Fitting a minibinder to aspartate 1-decarboxylase

How can a small helical protein grip a surface where oily side chains lie among charged ones? Covering nonpolar groups releases water, but covering a charge is costly unless it finds a partner. Our site on aspartate 1-decarboxylase, from an Acidobacteriota bacterium, poses both problems across its strands and loops. Nothing here is measured in a laboratory: every structure and outcome is a computed prediction.

Target: MRTLLHAVIENATVTHVGGSLALRVDAFVLRAAEILPFERVEVVNLTTGEHVQAWVEPAAEGSGEIRIHGGARMGDAIAILAFVHLHEGQTLEHRARFVKLDAENRVTSAT

Starting binder, 92 residues: GGLSLSPEELERAFELAERIHDAMEEIRDDPDDPEIEEKAEELLEAAEELEEFESREEVIEMKRFEVRFFEGNPRLAGFAAEQREEIAELEQ

Backbone model:
Amino acid sequence: MRTLLHAVIENATVTHVGGSLALRVDAFVLRAAEILPFERVEVVNLTTGEHVQAWVEPAAEGSGEIRIHGGARMGDAIAILAFVHLHEGQTLEHRARFVKLDAENRVTSAT
Amino acid sequence: GGLSLSPEELERAFELAERIHDAMEEIRDDPDDPEIEEKAEELLEAAEELEEFESREEVIEMKRFEVRFFEGNPRLAGFAAEQREEIAELEQ
Repeated sequence: MRTLLHAVIENATVTHVGGSLALRVDAFVLRAAEILPFERVEVVNLTTGEHVQAWVEPAAEGSGEIRIHGGARMGDAIAILAFVHLHEGQTLEHRARFVKLDAENRVTSAT
Repeated sequence: GGLSLSPEELERAFELAERIHDAMEEIRDDPDDPEIEEKAEELLEAAEELEEFESREEVIEMKRFEVRFFEGNPRLAGFAAEQREEIAELEQ
């Protein structure tokens, strides 16, 4: 069993802090990243270097909402990293998905 | 949501989230599973417990995701309809 990166949201802009225990992400962004709700993710604050863990929940589709419980301020840039645990036979065909966002958290690339 | 939880409550919330995610993954990965309705019930059971830690708005948005998720499998259409009804009740 190996732990591999399966999705990255590369540059999300934090729009809200607090008011939720989960990391809330615009549902369209989650779909583009192929991240399921309740998935455990690592959040890297690209502004401060702080790392926190969270589970993900959907925010309203098209809202551009990126809401974090803590470990960031409004306007901070964050990366959201999702991991998968694969059997060794599956790792040779595994490809991670990378999603880029603009300043309004709209998807500009999903590869 | 937005409440400060004890370490035990926070750990419980993470465990519930993991159970929901695992159920979703199993349903997605084997859509013809003869036990698929039972897995959907397990998903919703864990979700109901987690909702005790969440705001009304969080619950509504999660249920909207659940509707879309269940609609992807014809055998789970009844679960999708149930969540749609609950959304309507919450939005009153």

Each mutant is made from, and compared with, the best design so far, called the template. Mutations always belong to the binder.

1. Problem: Binder H21, in helix 1, touches target L36, F38 and E39. Loop residue E54 lies near the like charge of target E57, and F65, in helix 3, rests on target P37 and P58. Is the H21R, E54Y, F65R mutant predicted to be a stronger binder? Solution: No, a weaker one. It cannot be placed reliably on the target, so we can neither read new contacts nor single out one mutation.

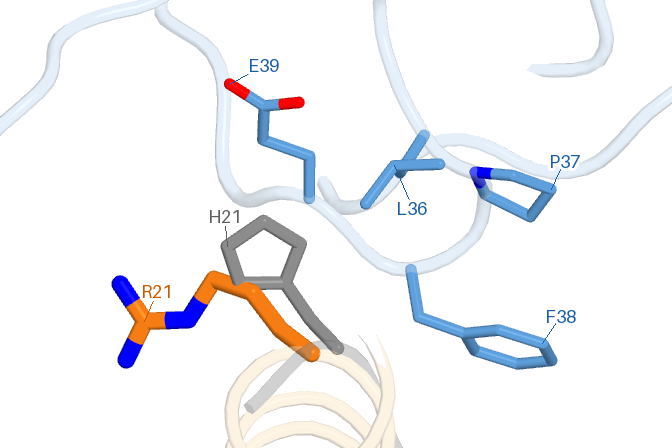
H21R, with the mutant laid onto the template's pose near target L36, P37, F38 and E39; in close-ups the old side chain is gray, the new one orange and the target's residues blue. The close-ups each come from a single predicted structure, whose polar contacts are dashed; the text counts only contacts that most of the models share.

2. Problem: Binder E54 sits close to another acid, target E57. Does E54D make the modelled binder stickier? Solution: No, about equally sticky, and the template stays. Aspartate is one carbon shorter but keeps its negative charge near target E57, so any repulsion probably persists.

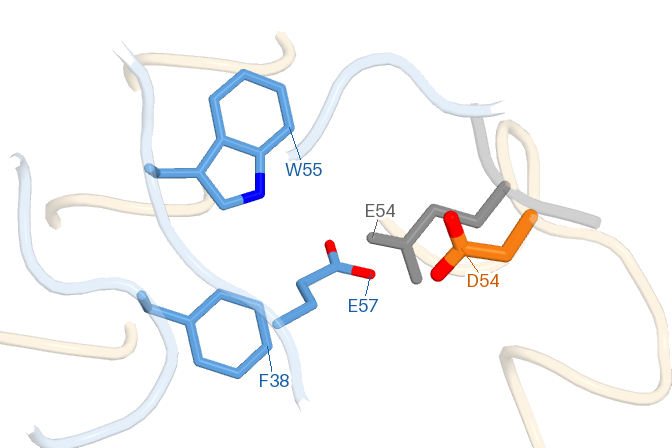
E54D beside target F38, W55 and E57.

3. Problem: Binder F53, in helix 2, grazes target L21, while F65 covers target P37 and P58. Do F53Y and F65A weaken the predicted interaction? Solution: No, it tightens, and this becomes the template. Y53 settles against target L21, A65 still reaches both prolines, and binder M62 gains contact with target E57. Binder E58 no longer lies near that acid. Less bulk may let helix 3 sit better, but the tyrosine could equally be responsible.

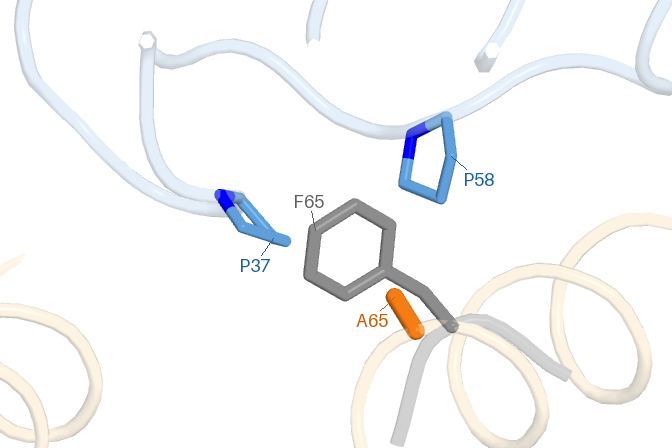
F65A beside target P37 and P58.

4. Problem: Binder A17, in helix 1, lies against target F38 and W55. Does A17V help, hurt or leave the prediction unchanged? Solution: It hurts badly, and no dependable complex emerges. Valine adds two methyl groups, branching right beside the backbone. Probably there is no room for them against the aromatic rings, and valine also favors helices less than alanine does.

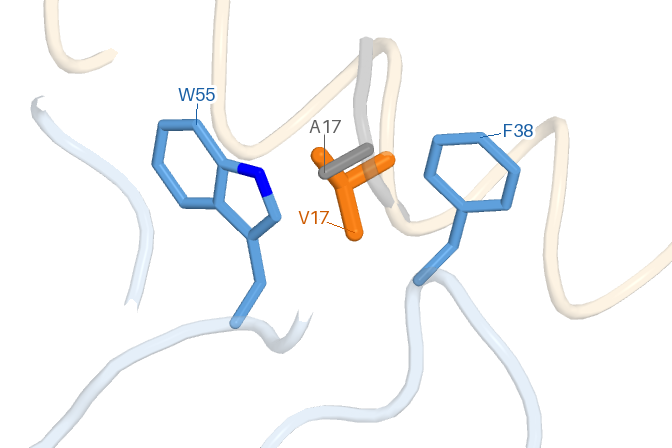
A17V beside target F38 and W55.

5. Problem: Binder H21 contacts target L36, F38 and E39. Does H21R alone improve predicted recognition? Solution: No, recognition worsens. R21 keeps target F38 and E39 but loses L36, and binder M62 leaves target E57. We might expect arginine to pair with target E39, yet no salt bridge appears. Its charge instead approaches target R40, a plausible source of repulsion.

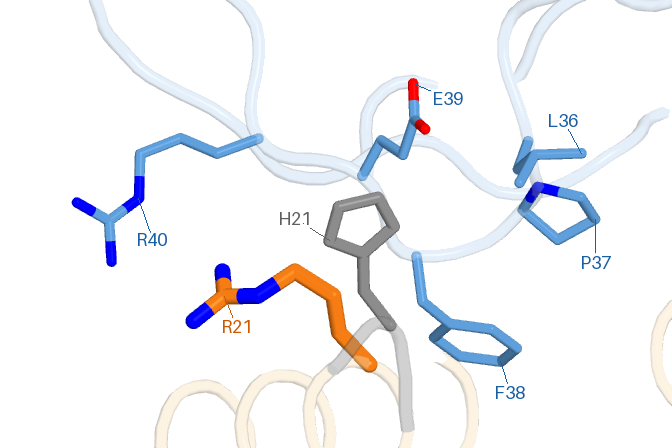
H21R beside target L36, P37, F38, E39 and R40.

6. Problem: Binder L50, in helix 2, leans on target F38. Is the L50R mutant expected to bind more strongly? Solution: No, far more weakly, with no trustworthy placement on the target. The likely trouble is that a long, charged side chain replaces a compact oily one that matches the phenyl ring.

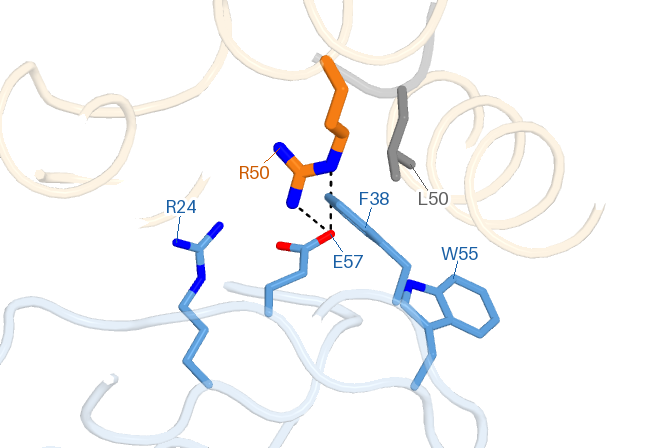
L50R beside target R24, F38, W55 and E57.

7. Problem: Take the same contact, binder L50 against target F38. Does L50D make the binder stickier in the prediction? Solution: No, much less sticky. D50 still meets target F38 but brings its charge near target E57. Binder A13 loses target W55, F14 loses target A54, and E58 loses its hydrogen bond to target S20. New contacts with target L21, L36 and P37 do not compensate. Both charges fare poorly, suggesting that position 50 needs to be nonpolar.

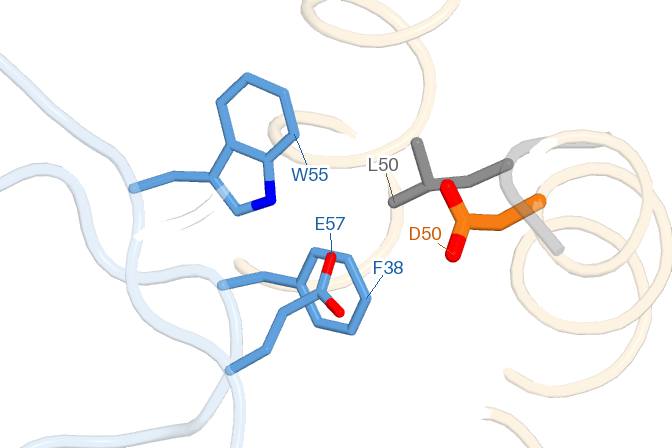
L50D beside target F38, W55 and E57.

8. Problem: In helix 1, binder A13 touches target W55, and E18 only brushes target R40. Do A13T and E18N weaken the computed interaction? Solution: Yes, they weaken it. Both new residues keep much the same contacts. Binder H21 loses target L36, while R28 gains it and E61 reaches target R24. Threonine may crowd the tryptophan, or removing the acid may cost attraction to target R40; we cannot separate the two.

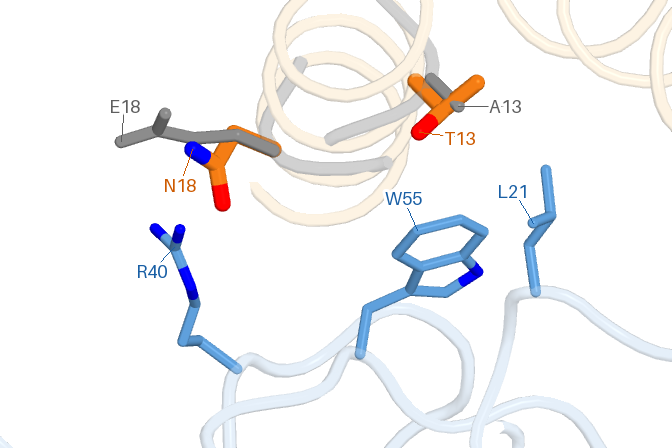
A13T and E18N beside target L21, R40 and W55.

9. Problem: Binder E61, in helix 3, rests against target A59 and A60. How should we rate E61H: helpful, harmful or neutral? Solution: It helps the prediction greatly and gives us a new template. H61 lies against target R24 and hydrogen-bonds to it. Binder L50 now reaches target W55, and E54 reaches target L21, although E58 again nears the charge of target E57. A neutral ring that can both pack and accept a hydrogen bond seems well suited to this arginine.

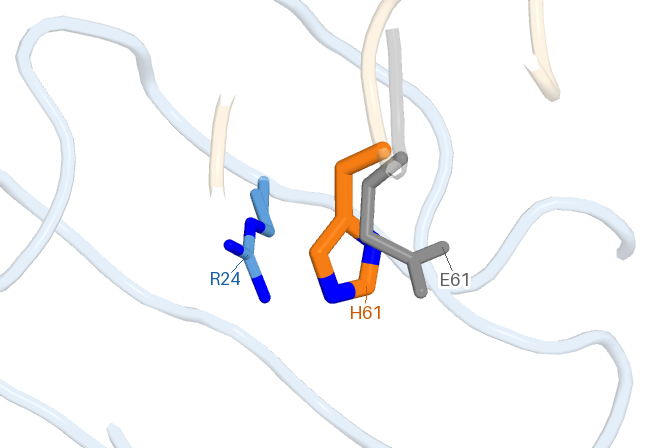
E61H beside target R24, with the old binder laid onto the new pose.

10. Problem: Binder A17 touches target W55, and A65 touches target P58. Do A17S and A65S confer better predicted recognition? Solution: No, recognition worsens sharply. Both serines keep those contacts, so the contact pattern does not explain the loss. Perhaps a hydroxyl gives up water against a nonpolar ring without finding a partner, at either position or both.

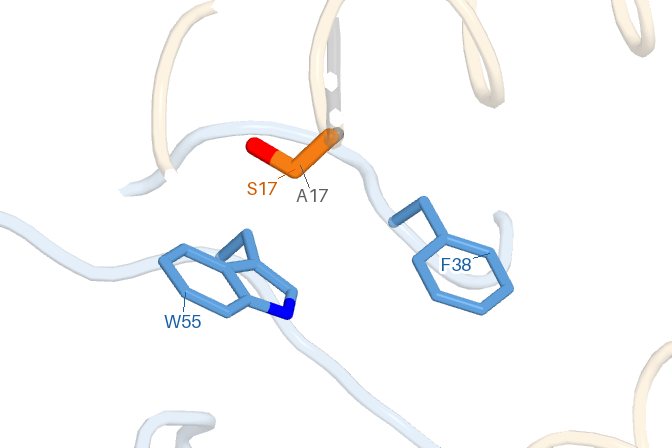
A17S beside target F38 and W55.

11. Problem: Binder A17 presents its methyl group to target W55. Is A17D predicted to give a stronger binder? Solution: No, a far weaker one, whose position on the target is uncertain. Aspartate is larger than alanine, and burying its charge against a tryptophan would presumably be expensive.

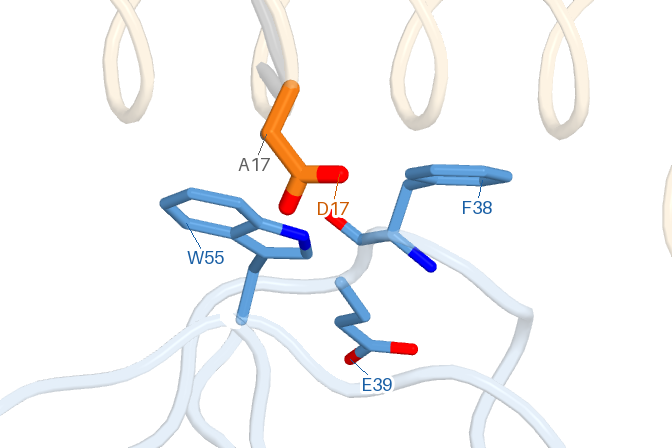
A17D, with the mutant laid onto the template's pose near target F38, E39 and W55.

12. Problem: Again we start from binder A17 on target W55. Does A17E, with its longer reach, make the modelled binder stickier? Solution: No, much less sticky, and again no reliable complex forms. Glutamate suits helices well, so helix preference alone is unlikely to explain this position. Size and charge are better suspects.

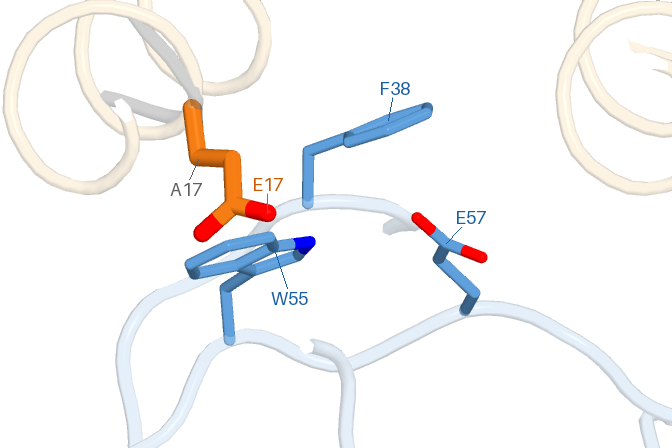
A17E, with the mutant laid onto the template's pose near target F38, W55 and E57.

13. Problem: Binder E54 touches target L21 and lies near target E57, while A65 meets target P58. Do E54L and A65F weaken the predicted interaction? Solution: No, it is essentially unaffected, and the template stays. L54 keeps target L21 without the charge conflict, and F65 spreads over target P37, F38 and P58. New polar links form to target L21, R24 and E57. However, binder H21, M24 and L50 lose target L36, P37 and F38 respectively, so gains and losses may cancel.

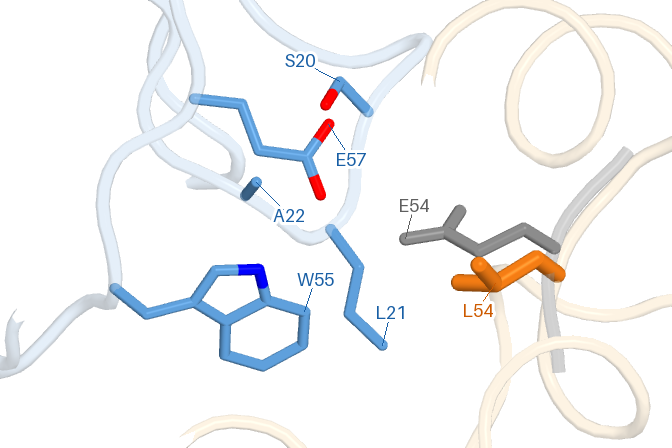
E54L beside target S20, L21, A22, W55 and E57.

14. Problem: Binder R28, in helix 1, lies on target L36, and E54 touches target L21 near target E57. Are R28Q and E54F together helpful, harmful or neutral? Solution: Very harmful to the prediction. F54 contacts target L21 and W55, but Q28 hardly reaches target L36. Binder E58 loses both its hydrogen bond to target S20 and its salt bridge to target R24. The new ring may displace that polar anchor, though R28Q could share the blame.

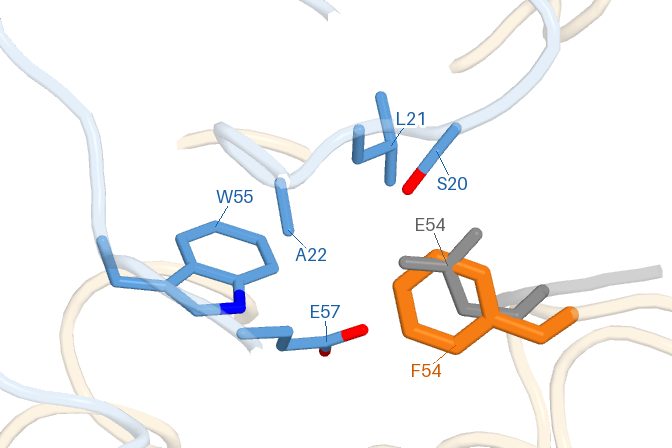
E54F beside target S20, L21, A22, W55 and E57.

15. Problem: Binder L50 now spans target F38 and W55. Does L50V improve computed recognition? Solution: No, recognition falls steeply. V50 loses target F38 and only skims W55. Binder M24 leaves target P37, and H61 trades its hydrogen bond to target R24 for one to the backbone of target P58. Being nonpolar is apparently not enough: leucine's reach seems to matter too.

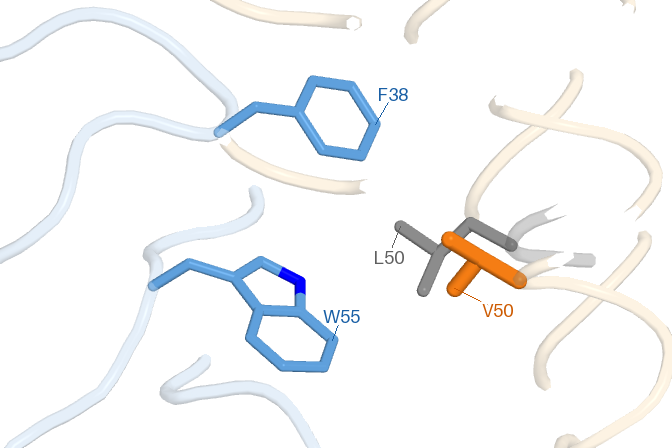
L50V beside target F38 and W55.

16. Problem: Binder A17 touches target W55. Binder E58, in helix 3, contacts target G19, hydrogen-bonds to S20 and forms a salt bridge with R24, while lying near target E57. Is the A17I, E58W mutant expected to bind more strongly? Solution: No, far more weakly, and it finds no convincing position. Isoleucine probably crowds position 17, and tryptophan cannot make glutamate's salt bridge. Either could be enough.

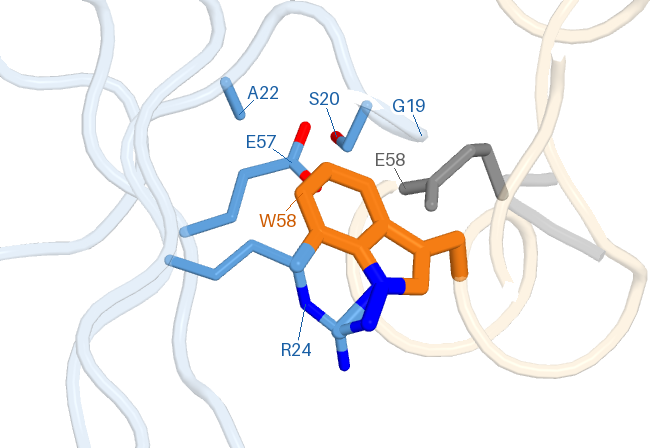
E58W beside target G19, S20, A22, R24 and E57.

17. Problem: Binder E25, in helix 1, makes only glancing contact with target L36. Does E25R make the binder stickier in the prediction? Solution: Yes, stickier, and it becomes the template. R25 is just as marginal a neighbor of target L36, so contacts do not explain the gain. Reversing the charge might ease longer-range repulsion between an acid-rich binder and the target's acids.

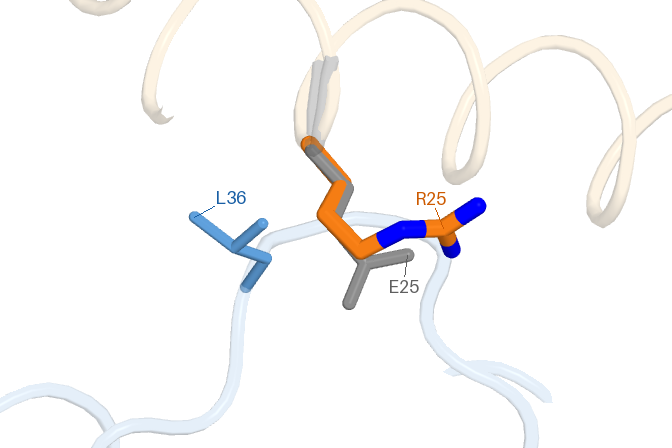
E25R beside target L36.

18. Problem: Binder L10, in helix 1, and E66, in helix 3, make no consistent contact with the target, and E18 grazes target R40. Do L10K, E18D and E66I weaken the predicted interaction? Solution: No, it tightens, and all three are kept. K10 lies along target L21, D18 forms a salt bridge with target R40, and I66 meets target F38. Binder L5 and E54 leave target L21; E54 also moves away from target E57 and hydrogen-bonds to S20. Binder E57 pairs with target R24. Each mutation adds a plausible contact, but none can claim the gain alone.

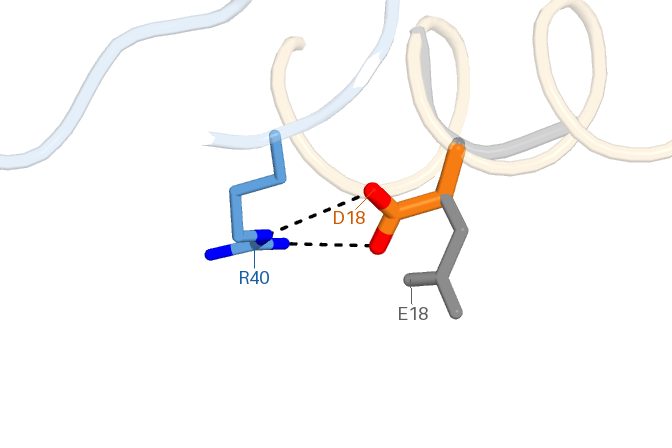
E18D beside target R40.

This last template is the best design overall. It carries L10K, E18D, E25R, F53Y, E61H, F65A and E66I, and its confidently modelled interface is predicted to be far better than the starting one.

Final binder: GGLSLSPEEKERAFELADRIHDAMREIRDDPDDPEIEEKAEELLEAAEELEEYESREEVIHMKRAIVRFFEGNPRLAGFAAEQREEIAELEQ

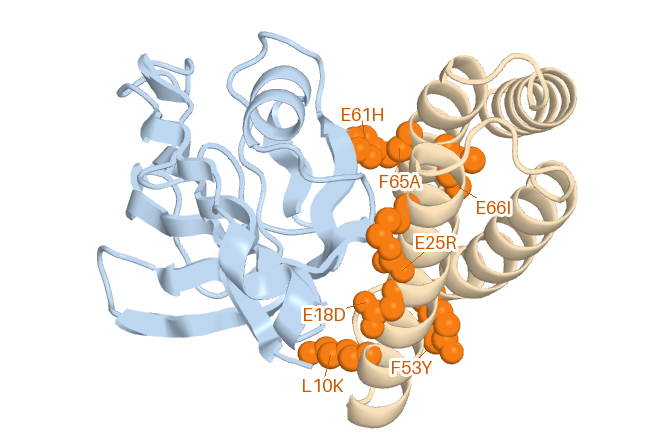
The whole final complex, with the target pale blue, the binder pale orange and side chains that differ from the start as orange spheres.

So what does this target want? The predictions favor close nonpolar cover for target F38 and W55. Binder A13, F14 and A17 meet the tryptophan; I20, H21, M24, M62 and I66 meet the phenylalanine; and L50 spans both. Alanine at 17 and leucine at 50 have the clearest support, since every mutant altering either fares far worse.

Around that core, the predictions favor histidine at binder position 61, beside target R24 and finally hydrogen-bonded to target E57 and the P58 backbone. They also favor keeping histidine at 21 and placing arginine at 25. With less certainty, because these positions are not isolated, they support an acid at 18 for target R40, glutamate at 58 for target S20, and lysine at 10 along target L21. Alanine appears sufficient at 65, against target P58.

The predictions argue against added bulk or polarity at binder position 17, a charged or shorter side chain at 50, and arginine at 21, close to target R40. Aromatic rings at 54 or 58 also deserve caution, although they appear only alongside other mutations.